Client: Which surface does the nanobody cover on this bacterial DUF2442 domain-containing protein?

Target: MDQTAKKISVEELSILRLKVDQEKVTAEISDGRVVSIPLAWFPRLLSATVNQLQNFEISPSGYGIHWPDVDEDISIKSFVS

Starting nanobody: QVQLQESGGGLVQPGGSLRLSCAASGSIGIIVEMGWYRQTPGNQRELVATITSDGIITYADSLKGRFTISRENAENTVYLQMNSLKPEDTAIYYCKYKNLLTGGFYELYWGQGTQVTVSS

Here is the predicted structure of the unmutated complex.
């Protein structure tokens, strides 16, 4: 999307798929982007065990990701500014 | 893709029982986790129970002992047995499947929900 079109609200985008490793969180977004962000942005995730890190939930709308074991939340805003 | 079909909801008196089921169909892939969540108006969806493909079960602390999750591997079906139902168990119950895709990505699927109402 560009500036001349009304920008699509971040709330209209969704996280379709997620991959998490010890260095980064990678999301496939509903607009076709694949975006990686550093795990180091989220200290609770950086200190999590492998099992805790893989135990995430994507919300029904795809707006957010929740890690119950470490009580961390990431929204789609973290992947698309 | 994957379609989830919930069933077993309805109206029940306090102290009664219901058994919810959720069957997955379509291009299922590798299911790594199945679960049940519930939601009341004005509140966030809350965990009820999950079961992993290798049989690890988790319950919300407040529901332990009254609710039992189980699954049928051959039919990609997850069940929730709800006993000793109370009015506060009134909610929409949703099933969720977590699938592993190629490349190490995970995808989550949610059902449309089934209403459970506990009232005399």
């Amino acid at each position: 999307m560009d500036q001349t079109a009304k920008k699509i609200s971040v709330e209209e985008l969704s996280i379709l798929r997620l991959k998490v490793d010890q260095e980064k969180v990678t999301a496939e977004i509903s607009d076709g982007r694949v975006v990686s962000i550093p795990l180091a942005w989220f200290p609770r995730l950086l200190s999590a065990t492998v099992n805790q890190l893989q135990n995430f939930e994507i919300s029904p709308s795809g707006y957010g990701i929740h890690w119950p074991d470490v009580d961390e939340d990431i929204s789609i805003k973290s992947f698309v500014s | 893709q994957v379609q989830l079909q919930e069933s077993g909801g309805g109206l029940v008196q306090p102290g009664g029982s219901l058994r919810l089921s959720c069957a997955a169909s379509g291009s299922i892939g590798i299911i790594v986790e199945m679960g049940w969540y519930r939601q009341t108006p004005g509140n966030q969806r809350e965990l009820v129970a999950t079961i992993t493909s290798d049989g690890i079960i988790t319950y919300a602390d407040s529901l332990k002992g009254r609710f039992t999750i189980s699954r049928e591997n051959a039919e990609n079906t997850v069940y929730l047995q709800m006993n000793s139902l109370k009015p506060e168990d009134t909610a929409i119950y949703y099933c969720k499947y977590k699938n592993l895709l190629t490349g190490g990505f995970y995808e989550l699927y949610w059902g449309q929900g089934t209403q459970v109402t506990v009232s005399s």

Consultant: Mainly the target's strand from Arg17 to Lys19 and its stretch from Gln54 to Pro60, using CDR3 and a few framework residues. Numbering is sequential along each chain, not by an antibody scheme. All structures and binding effects here are predictions from modelled interfaces, not measurements.

Client: What does K98P+G104F do in the nanobody's CDR3?

Consultant: It is predicted to be severely damaging, with no reliable binding arrangement. Lys98 hydrogen-bonds to the target backbone at Gln54 and Phe56, which proline cannot do. Gly104 only grazes the target's Leu18 and Lys19. Either replacement could be responsible.

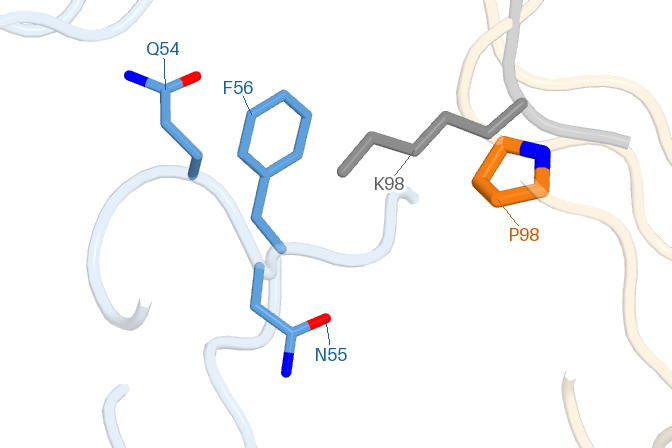
K98P laid onto the parent's pose near Gln54, Asn55 and Phe56, with the old side chain gray, the new one orange and target residues blue. Dashes in these pictures mark polar contacts in a single prediction; the description keeps to bonds found in a majority of the models.

Client: And K96E, also in CDR3?

Consultant: The modelled interface deteriorates sharply, leaving no dependable pose. Lys96 lies at the edge of contact with the target's Glu57, so a glutamate there probably brings repulsion.

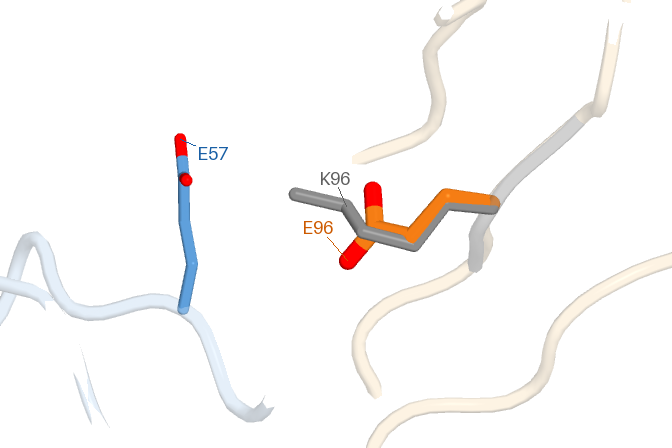
K96E laid onto the parent's pose beside the target's Glu57.

Client: What about L101Q+G103D?

Consultant: This variant is predicted to be tolerated, about level with the parent sequence, which stays. Asp103 trades a backbone hydrogen bond to the target's Lys19 for a salt bridge with its Arg17. Gln101 largely gives up leucine's contact with Arg17, and the nanobody's Tyr37 stops resting against the target's Glu57. Gains and losses may cancel.

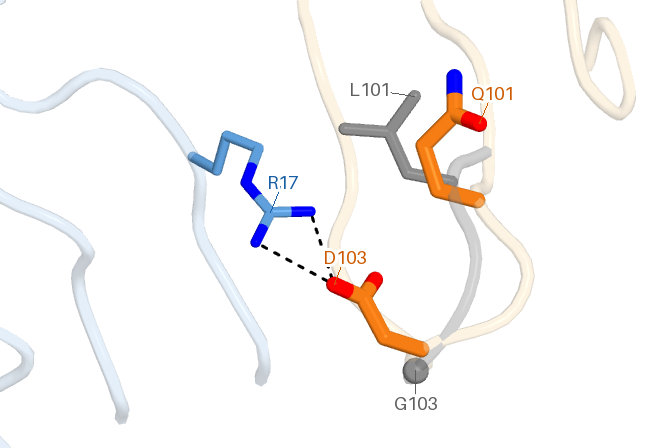
L101Q+G103D beside the target's Arg17.

Client: How does F105W+L108F fare?

Consultant: It comes out ahead in the prediction and becomes the parent sequence. Trp105 keeps phenylalanine's contacts with the target's Arg17, Leu18, Lys19 and Thr26, and extends to Ala27, Glu28 and Val34. Phe108 adds the target's Phe56 to leucine's contacts with Glu57 and Ile58. Broader rings plausibly bury more surface, though neither can be credited alone.

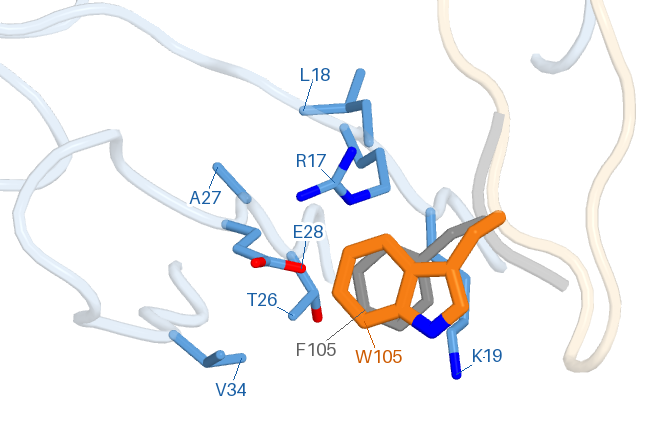
F105W with the target's Arg17 to Lys19, Thr26 to Glu28, and Val34.

Client: And W105Q+F108R?

Consultant: That falls far behind in the prediction, without a credible pose. Flexible polar side chains replace both rings, presumably sacrificing their packing over the target's strands and its Phe56 to Ile58 loop.

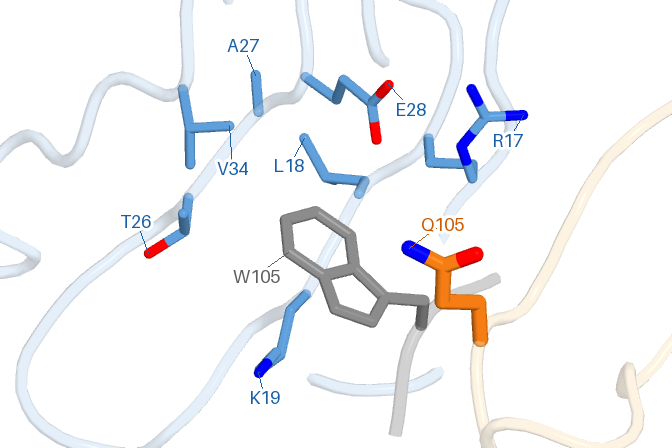
W105Q laid onto the parent's pose near the target's Arg17 to Lys19, Thr26 to Glu28, and Val34.

Client: What happens with G103K+G104D?

Consultant: The modelled interface deteriorates badly, and the nanobody finds no convincing placement. Gly103 hydrogen-bonds through its backbone to the target's Lys19, which might repel a lysine. The loop may also need glycine's flexibility at 104.

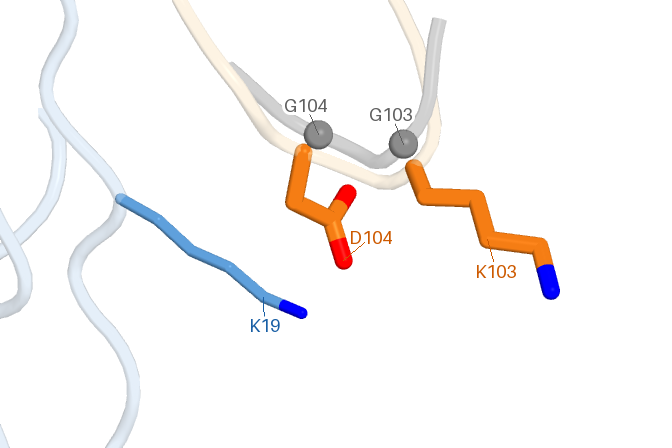
G103K+G104D near the target's Lys19.

Client: What about G104T+Y106A?

Consultant: The pair is predicted to be very damaging, with no trustworthy pose. Tyr106 pairs its backbone with the target's Leu18 and leans on Phe56. Alanine could keep the pairing but offers little to pack, while branched threonine may strain the loop.

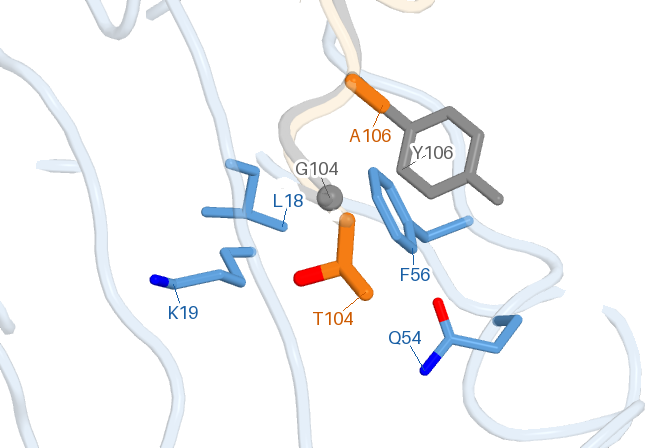
G104T+Y106A near the target's Leu18, Lys19, Gln54 and Phe56.

Client: And F108H by itself?

Consultant: It comes out behind in the prediction. Histidine keeps the contacts with the target's Phe56, Glu57 and Ile58 and adds a hydrogen bond to Ile58's backbone, but the nanobody's Lys98 loses its bond to Phe56. A smaller, more polar ring seems to suit this spot less well.

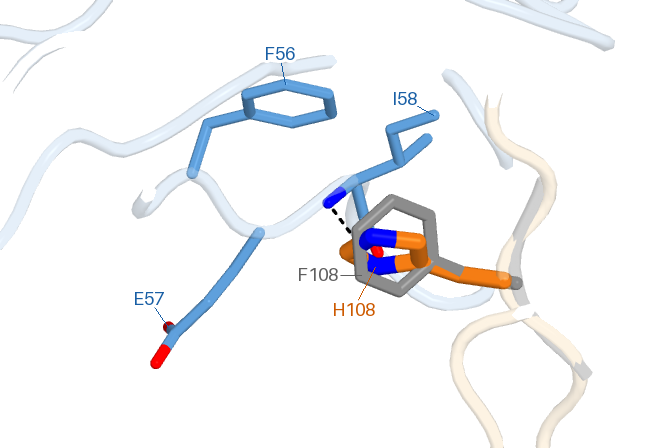
F108H beside the target's Phe56, Glu57 and Ile58.

Client: What does E33K do in CDR1?

Consultant: It is predicted to be advantageous and is carried forward. Glu33 has no lasting target contact, whereas lysine hydrogen-bonds to the target's Asn55 and forms a salt bridge with Glu57. The nanobody's Lys96 also gains a bond to the target backbone at Ile58. Positive charge appears to complement this acidic spot.

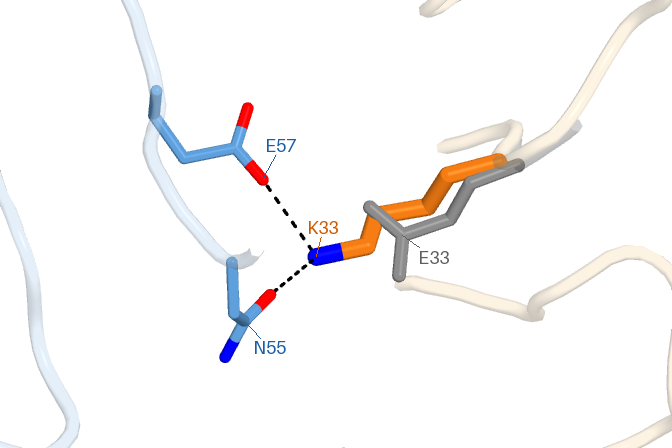
E33K with the target's Asn55 and Glu57.

Client: How about N99D+Y106V?

Consultant: The modelled interface improves, making this the parent sequence. Val106 keeps tyrosine's backbone pairing with the target's Leu18 and its contact with Phe56. Neither residue at 99 steadily touches the target, and the nanobody's Leu101 loses contact with Arg17. These contacts don't explain the gain, though valine's preference for strand geometry might contribute.

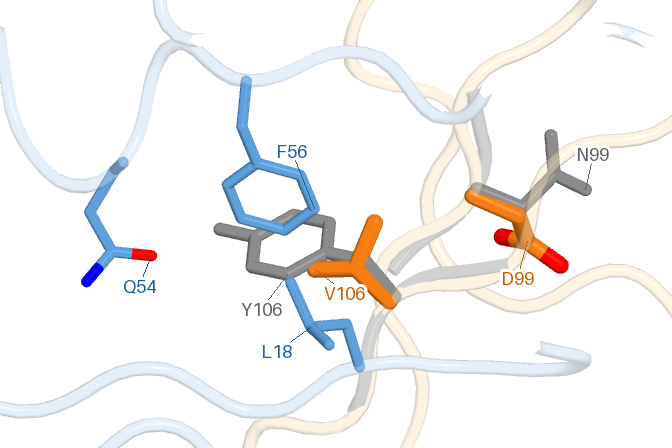
N99D+Y106V with the target's Leu18, Gln54 and Phe56.

Client: And E107R+F108W?

Consultant: This variant comes out far behind in the prediction. Glu107's salt bridge with the target's Arg17 gives way to two neighboring positive charges. Trp108 leaves the target's Phe56 and Glu57 for Ile15 through Leu18, keeping Ile58, and the nanobody's Lys98 loses its bond to Gln54. Repulsion and bulk could both contribute.

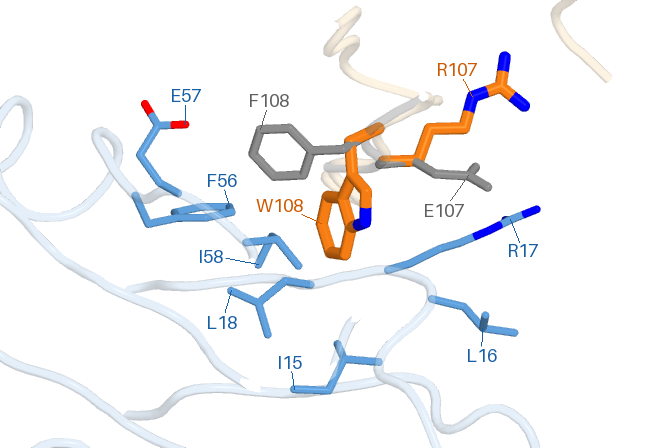
E107R+F108W with the target's Ile15 to Leu18 and Phe56 to Ile58.

Client: What about G104I+F108Y?

Consultant: Predicted binding suffers greatly, and no reliable pose emerges. Tyrosine adds a hydroxyl to the ring lying against the target's Phe56 to Ile58, while isoleucine may crowd the loop near Leu18 and Lys19. Their effects cannot be separated.

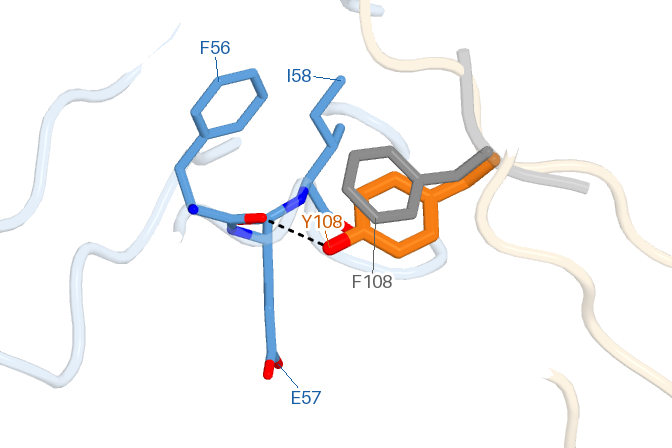
F108Y near the target's Phe56, Glu57 and Ile58.

Client: And E107V alone?

Consultant: It is predicted to be tolerated, with little change, and is not kept. Valine loses the salt bridge but still rests against the target's Arg17, suggesting that the charge pair is dispensable.

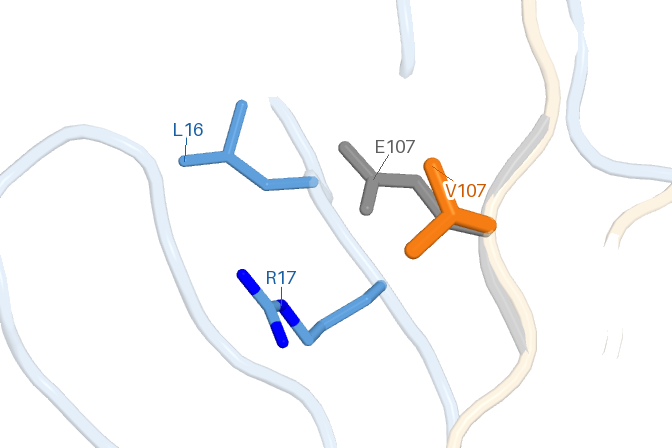
E107V beside the target's Leu16 and Arg17.

Client: What does F108D do?

Consultant: The modelled interface deteriorates greatly. Aspartate hydrogen-bonds to the target backbone at Ile58, but gives up the ring's packing and puts negative charge near Glu57, both likely costs. The nanobody's Lys96 and Lys98 also lose their bonds to Ile58 and Gln54, respectively.

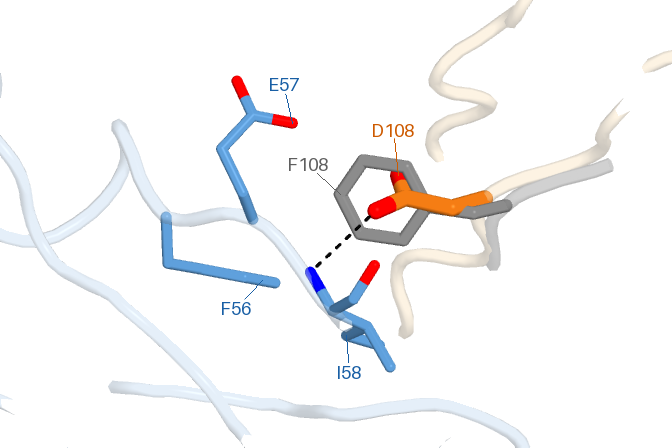
F108D beside the target's Phe56, Glu57 and Ile58.

Client: How does V106L fare?

Consultant: It lands far behind in the prediction. Leucine retains both the backbone pairing with the target's Leu18 and the contact with Phe56, so the contacts don't account for it. Size alone is an unlikely explanation, since the larger tyrosine also fits; shape may matter.

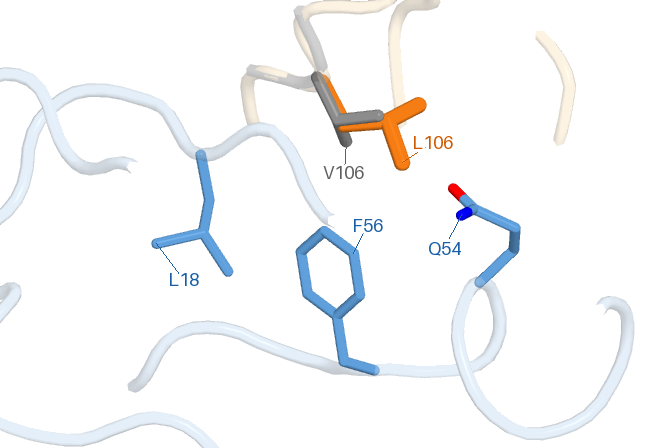
V106L near the target's Leu18, Gln54 and Phe56.

Client: And K98Q?

Consultant: It is predicted to be strongly damaging. Glutamine keeps the hydrogen bond to the target backbone at Phe56 but loses the one at Gln54. The nanobody's Lys96 loses its salt bridge with Glu57, and Phe108 shifts from Glu57 toward Leu18. Lysine's reach and charge probably help hold this region in place.

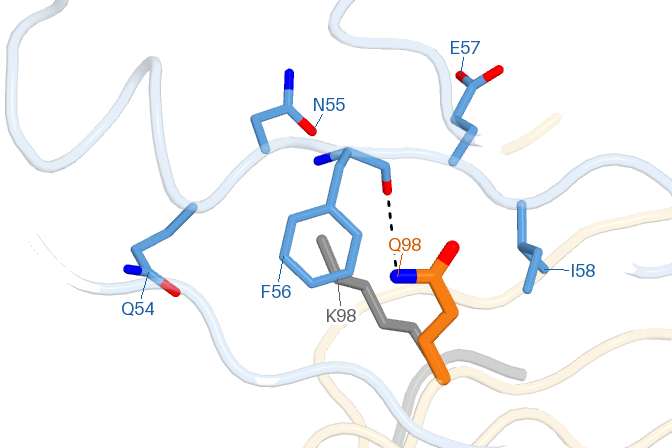
K98Q with the target's Gln54 to Ile58.

Client: Which design is best overall?

Consultant: The one carrying E33K+N99D+F105W+Y106V+L108F. It comes out far ahead of the start in the prediction, with moderate confidence in its modelled interface.

Final nanobody: QVQLQESGGGLVQPGGSLRLSCAASGSIGIIVKMGWYRQTPGNQRELVATITSDGIITYADSLKGRFTISRENAENTVYLQMNSLKPEDTAIYYCKYKDLLTGGWVEFYWGQGTQVTVSS

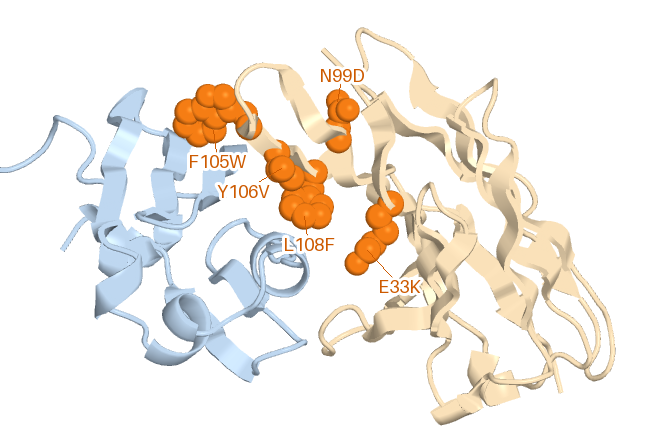
The final complex, with the target pale blue, the nanobody pale orange and side chains that differ from the start as orange spheres.

Client: So what does this target want from a binder?

Consultant: The predictions favor lysines at nanobody positions 33, 96 and 98, facing the target's Glu57, Asn55 and nearby backbone. They favor tryptophan at 105 across the target's strands, phenylalanine at 108 against Phe56 to Ile58, and valine at 106, paired with Leu18. Framework residues Arg45 and Trp110 cover the target's Pro60, though neither is varied here. Position 107 accepts glutamate or valine.

They disfavor negative charge near the target's Glu57, polar residues at 108, glutamine at 98 and leucine at 106. Positive charge beside the target's Arg17 and replacing the nanobody's Gly104 also look risky, though both appear only in combination with other replacements.